The target was a DNA mismatch repair protein from an unclassified member of the Caudoviricetes, the tailed phages. Its binding site was largely helical, with contributions from strands and loops.

Target sequence: MDIRSKVFETVENAVNNDKRYNEYFIIVRGDGFYYVVGKDAITLRLILDLNSCKDMVSFASDKLDEILSKIIRNGFRVAIIPIK

Starting antibody Fv: VH: QVQLTESGPGLVAPSQSLSITCTVSGFSLEGYNFHWVRQPPGKGLEWLVVIFILGRALYNSALKSRLSISKDNSKSQVFLKMNSLQTDDTAMYYCARGYDMAYWGQGTTLTVSS VL: DIELTQSPATLSVTPGDSVSLSCRASQSVIKYLHWYQQKSHESPRLLIKYVSKLASGIPSRFSGSGSGTDFTLSINSVETEDFGMYFCQQTFSYPITFGGGTKLEIK

A model of the two together, with the target as the first chain:
């Protein structure tokens, strides 16, 4: 299963099994990278002033603090979950 | 008391431009996201745009070339500008607060007719 | 765009009846599906978020279920104040979209 499918499945399982995630901006933690998919990816690309409508974003682990700060300042509550 | 109140010109001619205003009270505008949604007479709801807290916006791609959203925190107002109006833009226009869209204004009617 | 298809288009019932309204998504929205009520000449009112979470002030006779592509709003013992339009909404993907609605009317 490719990385995109694993990340989408991870988010789907989290949202289905834990109501707290319903209202969160979800970041998936992988090896050396973080991933965002779906609506949250489109939102993140807009927040980062990126010119794309792709429904997946990845970023290196050393960018987390910078990116997380921008998401929070846009009024989102953030959850970080491990890839499964 | 959380209140959102839409206002606009009511009647406009085709090909014109307009601005519709959402004025808020009972809370600070700068703490929330805002949406515009329209409803043609007797029809369903169409989402138009969201403006995020820091001022960036995401538009419905079907209307993106004709829409512009902005806000003025000091006036407690959110603005929707529409260009190149057509008769099928006739609708009730609502603003809604928050990511969950739990608070709505009463709406303002726009009629586009020659 | 994710299309939401509501059925039936109209439900005619007597107060006290229990009813179920259907919403089907053209692709999975997981649990990012919400329900609104709209009475004549009023703005939409949020009833249920994330399939099954009642919004503030909504009576417990309203409930929701489903996941993925198939969702149901249920009203246990319809009251006269419940007549009006009901819309589902998805927030899984942009653009945010609404269903075409189900009209709940008195028989």
């Amino acid at each position: 299963m490719d990385i995109r499918s694993k990340v989408f499945e991870t988010v789907e399982n989290a949202v289905n099994n834990d109501k707290r995630y319903n209202e969160y901006f979800i970041i998936v933690r992988g090896d050396g990278f973080y991933y965002v998919v779906g609506k949250d990816a489109i939102t993140l690309r807009l927040i980062l002033d990126l010119n794309s409508c792709k429904d997946m974003v990845s970023f290196a682990s050393d960018k987390l603090d910078e990116i997380l700060s921008k998401i929070i300042r846009n009024g989102f509550r953030v959850a970080i979950i491990p890839i499964k | 008391q959380v209140q959102l109140t839409e206002s606009g010109p009511g009647l406009v001619a085709p090909s014109q431009s307009l601005s519709i205003t959402c004025t808020v009270s009972g809370f600070s505008l700068e703490g929330y996201n805002f949406h515009w949604v329209r409803q043609p007479p007797g029809k369903g709801l169409e989402w138009l745009v969201v403006i995020f807290i820091l001022g960036r916006a995401l538009y419905n791609s079907a209307l993106k070339s004709r829409l512009s959203i902005s806000k003025d925190n000091s006036k407690s107002q959110v603005f929707l500008k529409m260009n190149s109006l057509q008769t099928d833009d006739t609708a009730m226009y609502y603003c809604a607060r928050g990511y969950d869209m739990a608070y709505w204004g009463q709406g303002t009617t726009l009629t586009v007719s020659s | 765009d994710i299309e939401l298809t509501q059925s039936p288009a109209t439900l005619s019932v007597t107060p006290g009846d229990s009813v179920s309204l259907s919403c089907r998504a053209s692709q999975s929205v997981i649990k990012y599906l919400h329900w609104y009520q709209q009475k004549s000449h009023e703005s939409p009112r949020l009833l249920i978020k994330y399939v099954s979470k009642l919004a503030s002030g909504i009576p417990s006779r309203f409930s929701g279920s489903g996941s993925g592509t198939d969702f149901t709003l249920s009203i246990n013992s319809v009251e006269t104040e419940d007549f009006g339009m009901y819309f589902c909404q998805q927030t899984f993907s942009y653009p945010i979209t609404f269903g075409g609605g189900t009209k709940l009317e008195i028989k």

Numbering ran sequentially along each chain, without an antibody numbering scheme. All structures and effects on binding were computed rather than measured.

The site combined a hydrophobic patch (Ile42, Leu46, Ile47 and Phe76) with a more polar stretch (Lys19, Asn22 and Glu23). In the starting model, CDR-H2 of VH lay against target Leu46, Asn74 and Phe76, while VL reached target Val15, Asn22, Glu23 and Lys39. Each mutant was built on, and compared with, the best design so far, called the parent sequence.

The first mutant combined VH Tyr99Asn with VL Tyr50Asn and was predicted to bind far more weakly. VH Tyr99, in CDR-H3, had rested against target Phe76. VL Tyr50, in CDR-L2, had covered target Asn22 and Glu23 and hydrogen-bonded to the Asn22 backbone. Asparagine lacks the reach and flat surface of tyrosine, which may have mattered, but the mutant could not be placed reliably on the target. It was discarded.

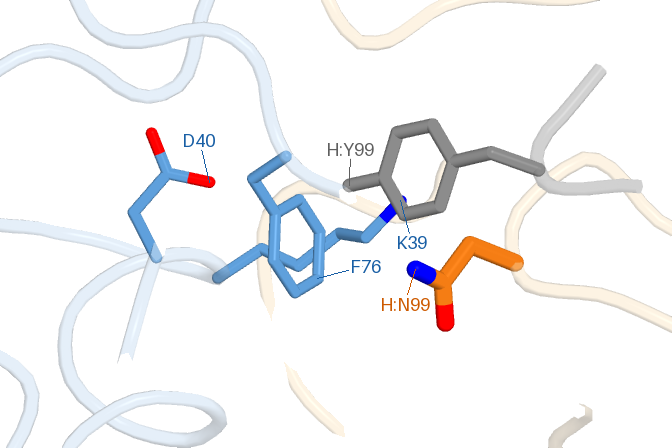
VH Tyr99Asn is shown with the old side chain in gray, the new one in orange, and target Lys39, Asp40 and Phe76 in blue. Throughout, dashed lines are the polar contacts of just the one model drawn; some don't hold up in repeat predictions, and the text doesn't count them.

VH Leu54Arg with VL Tyr32Leu came out far behind in the prediction. VH Leu54 had touched target Arg73 and Asn74, and VL Tyr32 had touched target Val15. No dependable complex emerged. Repulsion between two arginines and the loss of an aromatic ring were both plausible causes.

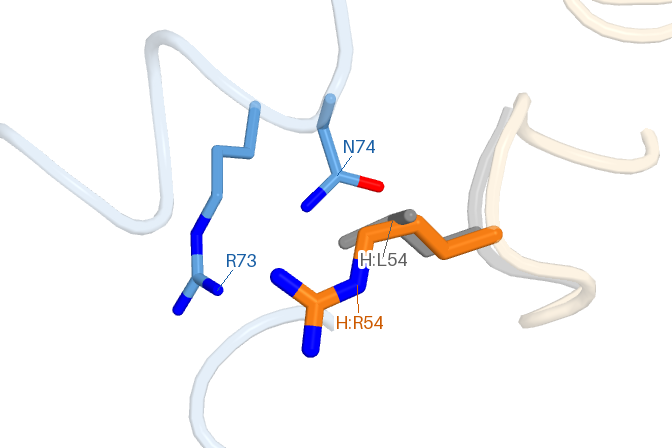
VH Leu54Arg is overlaid on the parent's pose beside target Arg73 and Asn74.

VL Lys31Asn, in CDR-L1, had a positive predicted effect. The lysine had leaned on target Asn16, whereas the asparagine hydrogen-bonded to target Asn22, suggesting that a short, neutral amide suited this polar surface. Elsewhere, VH Arg56 gained a hydrogen bond to the target Leu46 backbone and lost some packing against target Asp49, while VL Ile30 and Tyr32 lost contact with target Val15. This mutant became the parent sequence.

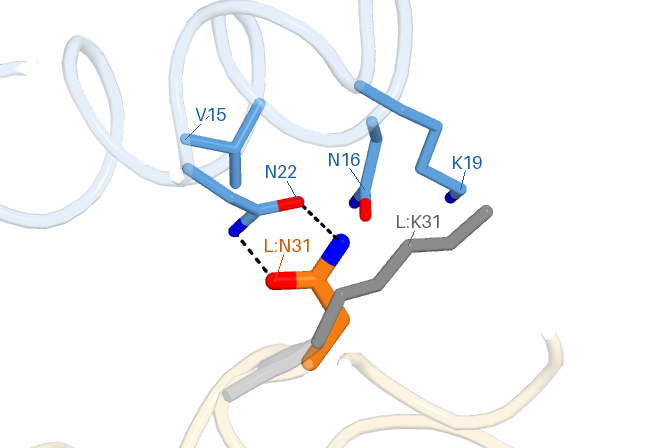
VL Lys31Asn is shown among target Val15, Asn16, Lys19 and Asn22.

The CDR-H2 pair VH Phe52Tyr and Ile53Tyr underperformed severely in silico. VH Phe52 had sat against target Thr43 and Leu46, while VH Ile53 only grazed target Asn74 and Gly75. A hydroxyl is costly to bury without a partner, and a second ring might have crowded the loop. Without a trustworthy binding geometry, neither idea could be checked.

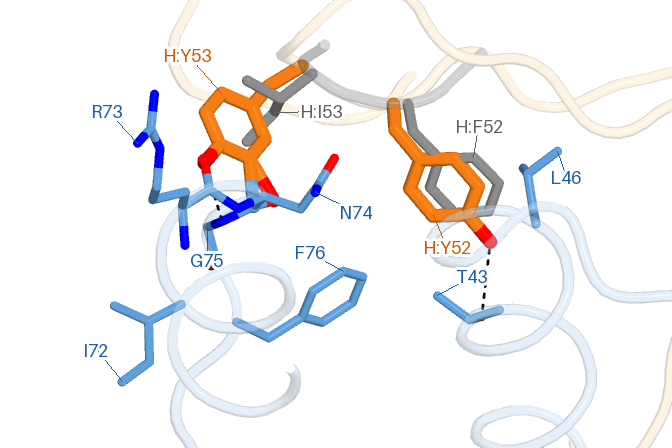
VH Phe52Tyr and Ile53Tyr appear with target Thr43, Leu46, Asn74, Gly75 and Phe76.

VH Phe52Lys, made alone, was predicted to bind much more weakly. A flexible, charged side chain replaced the ring that had met target Thr43 and Leu46, and the antibody no longer had a well-defined position. The likely reason was that lysine would have to shed water to occupy this largely nonpolar spot.

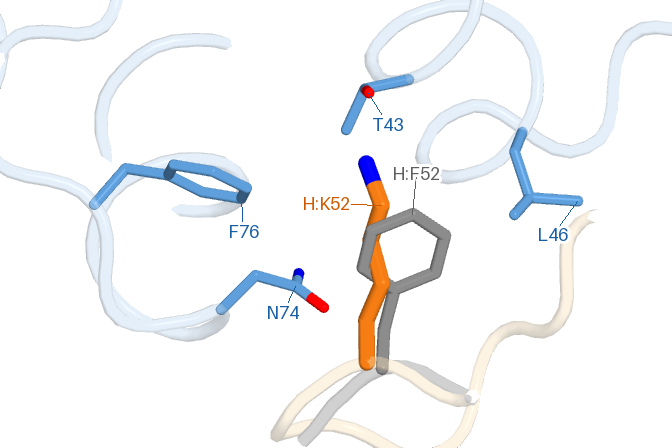
VH Phe52Lys is overlaid on the parent's pose near target Thr43, Leu46, Asn74 and Phe76.

For VH Phe52Asn with VL Asn31Met, the predicted effect was strongly negative. The pair removed both the ring beside target Leu46 and the amide bonded to target Asn22, leaving no credible docked structure. Each mutation arguably mismatched the polarity of its surroundings, although their effects could not be separated.

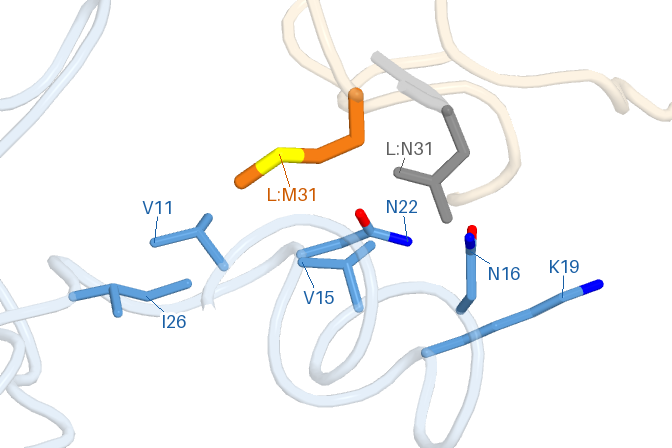
VL Asn31Met is shown with target Val15, Asn16, Lys19 and Asn22.

VH Leu54Glu with VL Lys53Thr came out about level with the parent sequence in the prediction. The glutamate kept leucine's contacts with target Arg73 and Asn74, adding a salt bridge to the former and a backbone hydrogen bond to the latter. VL Lys53 had no stable partner in this parent, and the threonine only brushed target Lys19 and Asn22. VL Thr91 also gained a backbone hydrogen bond to target Lys39. The new polar bonds perhaps only repaid the cost of displacing water, and the mutant was not kept.

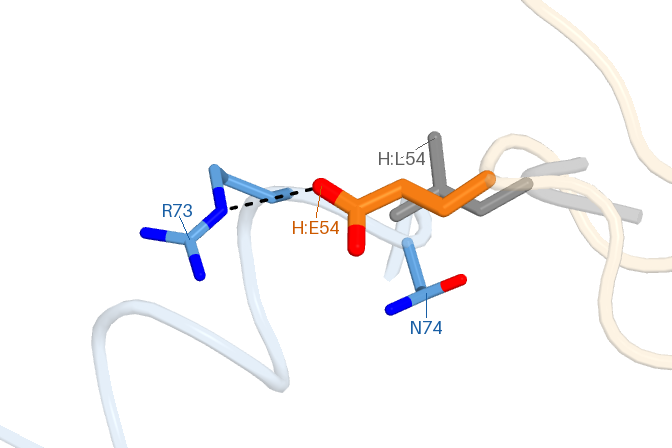
VH Leu54Glu is shown beside target Arg73 and Asn74.

VH Arg56Leu with VL Lys53Thr was predicted to bind far more tightly. The arginine had touched target Leu46, hydrogen-bonded to its backbone and formed a salt bridge with target Asp49. Leucine gave up the polar bonds and nestled against target Leu46 and Ile47, and VH Leu58 also reached Leu46. At VL position 53, an unengaged lysine became a threonine that just skimmed target Lys19. Better hydrophobic coverage seemed the likelier explanation, though neither mutation was tested alone. Both entered the parent sequence.

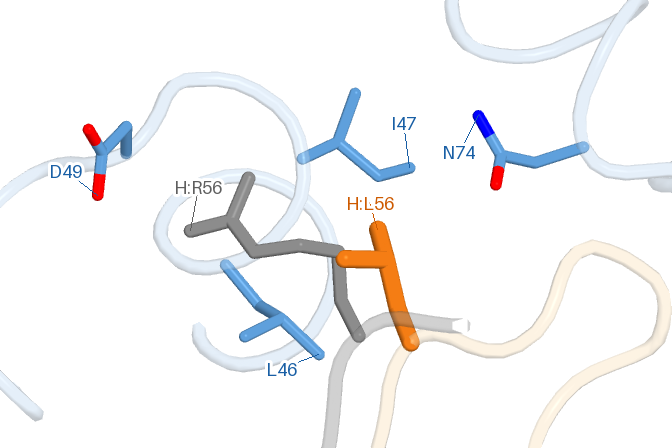
VH Arg56Leu appears with target Leu46, Ile47, Asp49 and Asn74.

VH Tyr99Ser with VL Tyr94Phe outperformed that parent in silico. VH Tyr99 had by then lain against target Glu23 and Lys39, hydrogen-bonding to the lysine; the smaller serine bonded to Glu23 instead. In CDR-L3, VL Phe94 retained the contacts with target Lys39 and Ile42, which evidently needed no hydroxyl. VH Leu54 gained contact with target Gly75 and VH Leu56 with target Phe76, while VH Phe52 left target Leu46 and VL Asn31 lost a hydrogen bond to the target Val15 backbone. The gain may have reflected this broader resettling, and both mutations were carried forward.

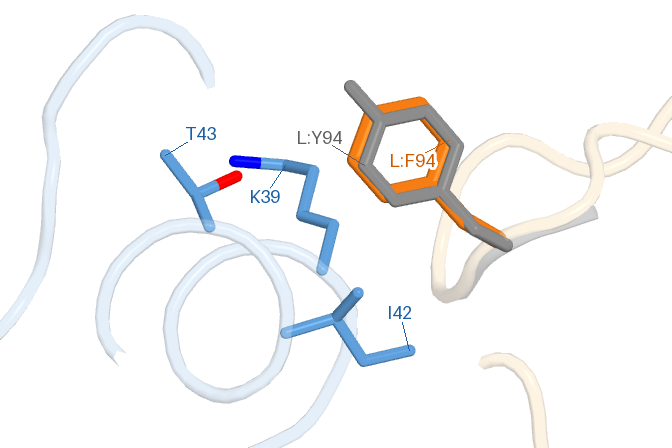
VL Tyr94Phe is shown with target Lys39, Ile42 and Thr43.

VL Tyr32Ser came out behind in the prediction. The tyrosine had spanned target Asn22 and Lys39, but serine made no lasting contact. VH Ser99 also lost its bond to target Glu23, and VL Tyr50 separated from target Lys19. Although VL Ile30 picked up target Phe8, the result suggested that the ring had supported neighbouring contacts as well as its own.

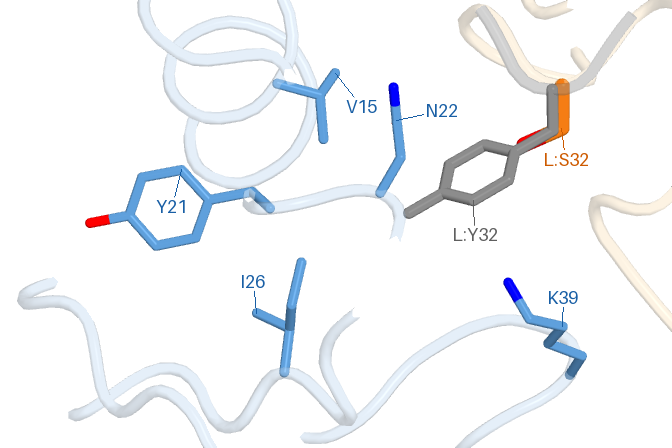
VL Tyr32Ser appears among target Val15, Tyr21, Asn22, Ile26 and Lys39.

VH Leu56Phe with VL Thr53Tyr had a large negative predicted effect. The phenylalanine still met target Leu46 and Ile47 but lacked leucine's contact with target Phe76. VL Thr53 had come to hydrogen-bond with target Lys19, whereas tyrosine found no consistent partner. VL Tyr50 also lost its hold on Lys19, and VH Leu54 left target Gly75. One or both rings were probably too bulky.

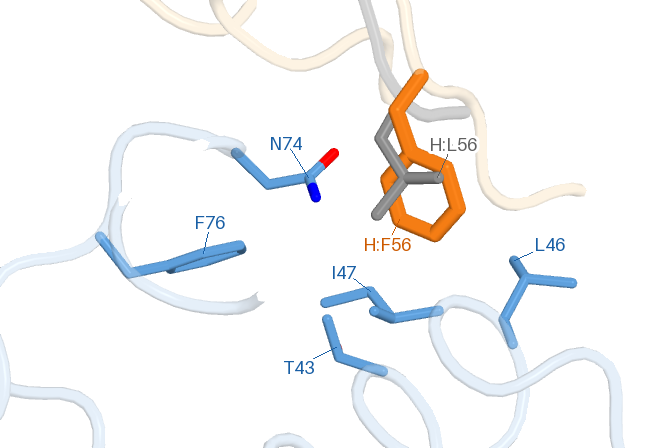
VH Leu56Phe is shown with target Thr43, Leu46, Ile47, Asn74 and Phe76.

VH Glu30Thr with VH Leu54Glu left predicted binding essentially unchanged. Neither side chain at VH position 30, in CDR-H1, steadily engaged the target. VH Glu54 kept leucine's contact with target Asn74 but not Gly75, again suggesting that this position tolerated an acid. The parent sequence was retained.

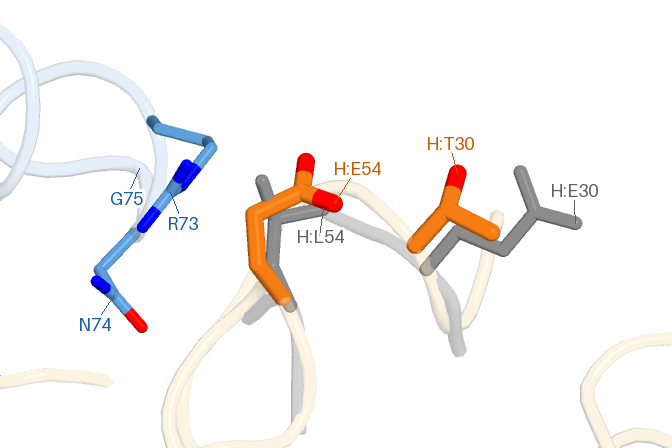
VH Leu54Glu and Glu30Thr appear with target Arg73, Asn74 and Gly75.

VH Phe52Val underperformed in silico. Valine touched target Phe76, as phenylalanine had, but VH Leu58 lost contact with target Ile42 and VL Tyr32 with target Lys39. Hydrophobicity alone thus seemed insufficient, and the larger ring may have helped seat the surrounding loops.

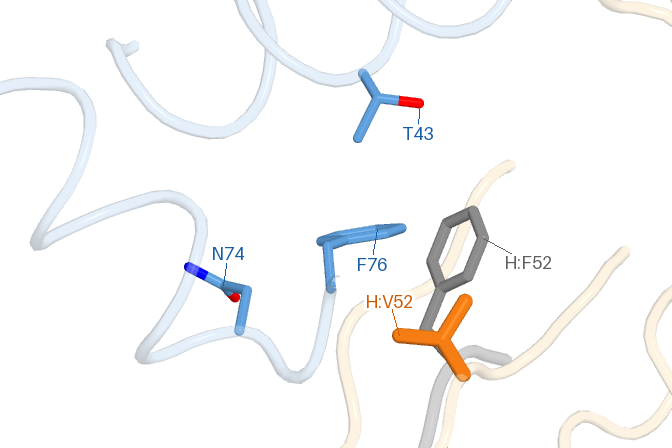
VH Phe52Val is shown beside target Thr43, Asn74 and Phe76.

The mutant carrying VH Leu58Glu and VL Asn31Leu fell far behind in the prediction. VH Leu58 had covered target Ile42 and Leu46, while VL Asn31 had touched target Val15 and bonded to Asn22. The mutant's placement was uncertain, but a charge on the hydrophobic patch, the missing hydrogen bond, or both could have been responsible.

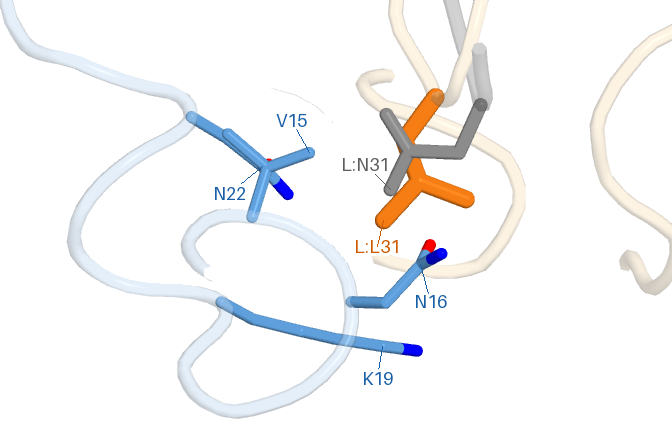
VL Asn31Leu appears with target Val15, Asn16, Lys19 and Asn22.

VH Leu54Ile with VH Leu56Gly was predicted to bind far more weakly. VH Leu54 had rested on target Asn74 and Gly75, and VH Leu56 on target Leu46, Ile47 and Phe76. No reliable complex was obtained. Glycine removed a well-placed side chain and may have loosened the loop, although the different branching of isoleucine could also have contributed.

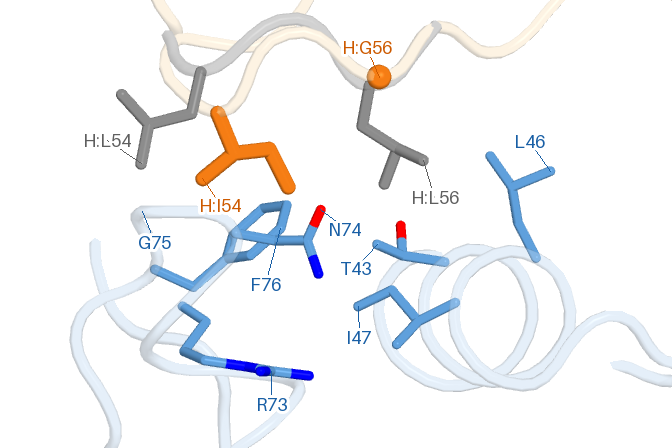
VH Leu54Ile and Leu56Gly are overlaid on the parent's pose near target Leu46, Ile47, Asn74, Gly75 and Phe76.

The best design overall carried VH Arg56Leu and Tyr99Ser with VL Lys31Asn, Lys53Thr and Tyr94Phe. It had a confidently modelled interface and was predicted to bind far more tightly than the starting antibody.

Final sequence: VH: QVQLTESGPGLVAPSQSLSITCTVSGFSLEGYNFHWVRQPPGKGLEWLVVIFILGLALYNSALKSRLSISKDNSKSQVFLKMNSLQTDDTAMYYCARGSDMAYWGQGTTLTVSS VL: DIELTQSPATLSVTPGDSVSLSCRASQSVINYLHWYQQKSHESPRLLIKYVSTLASGIPSRFSGSGSGTDFTLSINSVETEDFGMYFCQQTFSFPITFGGGTKLEIK

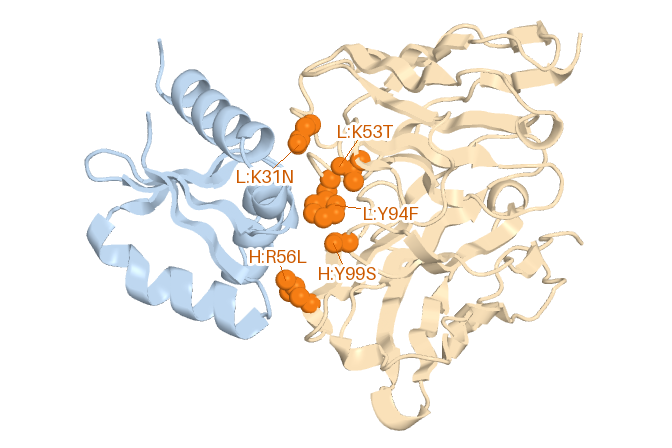
The whole final complex is shown with the target in pale blue, the antibody in pale orange, and side chains that differ from the start as orange spheres.

Taken together, the predictions favored closely fitting nonpolar side chains over target Ile42, Leu46, Ile47 and Phe76: phenylalanine at VH 52 and leucines at VH 56 and 58. At target Lys19, Asn22 and Glu23, they favored designs with small hydrogen-bonding residues, respectively VL Thr53, VL Asn31 and VH Ser99, although only Asn31 was tested alone. The rings of VL Tyr32, Tyr50, Phe92 and Phe94 completed the surface around target Asn22 and Lys39. VH 54 accepted leucine or glutamate, with no evident reward for an added salt bridge. The predictions disfavored shrinking VH Phe52 or VL Tyr32 and putting lysine at VH 52. Less directly, the paired mutations argued against polar groups on the hydrophobic patch, glycine or a bulky ring at VH 56, and nonpolar replacements for VL Asn31.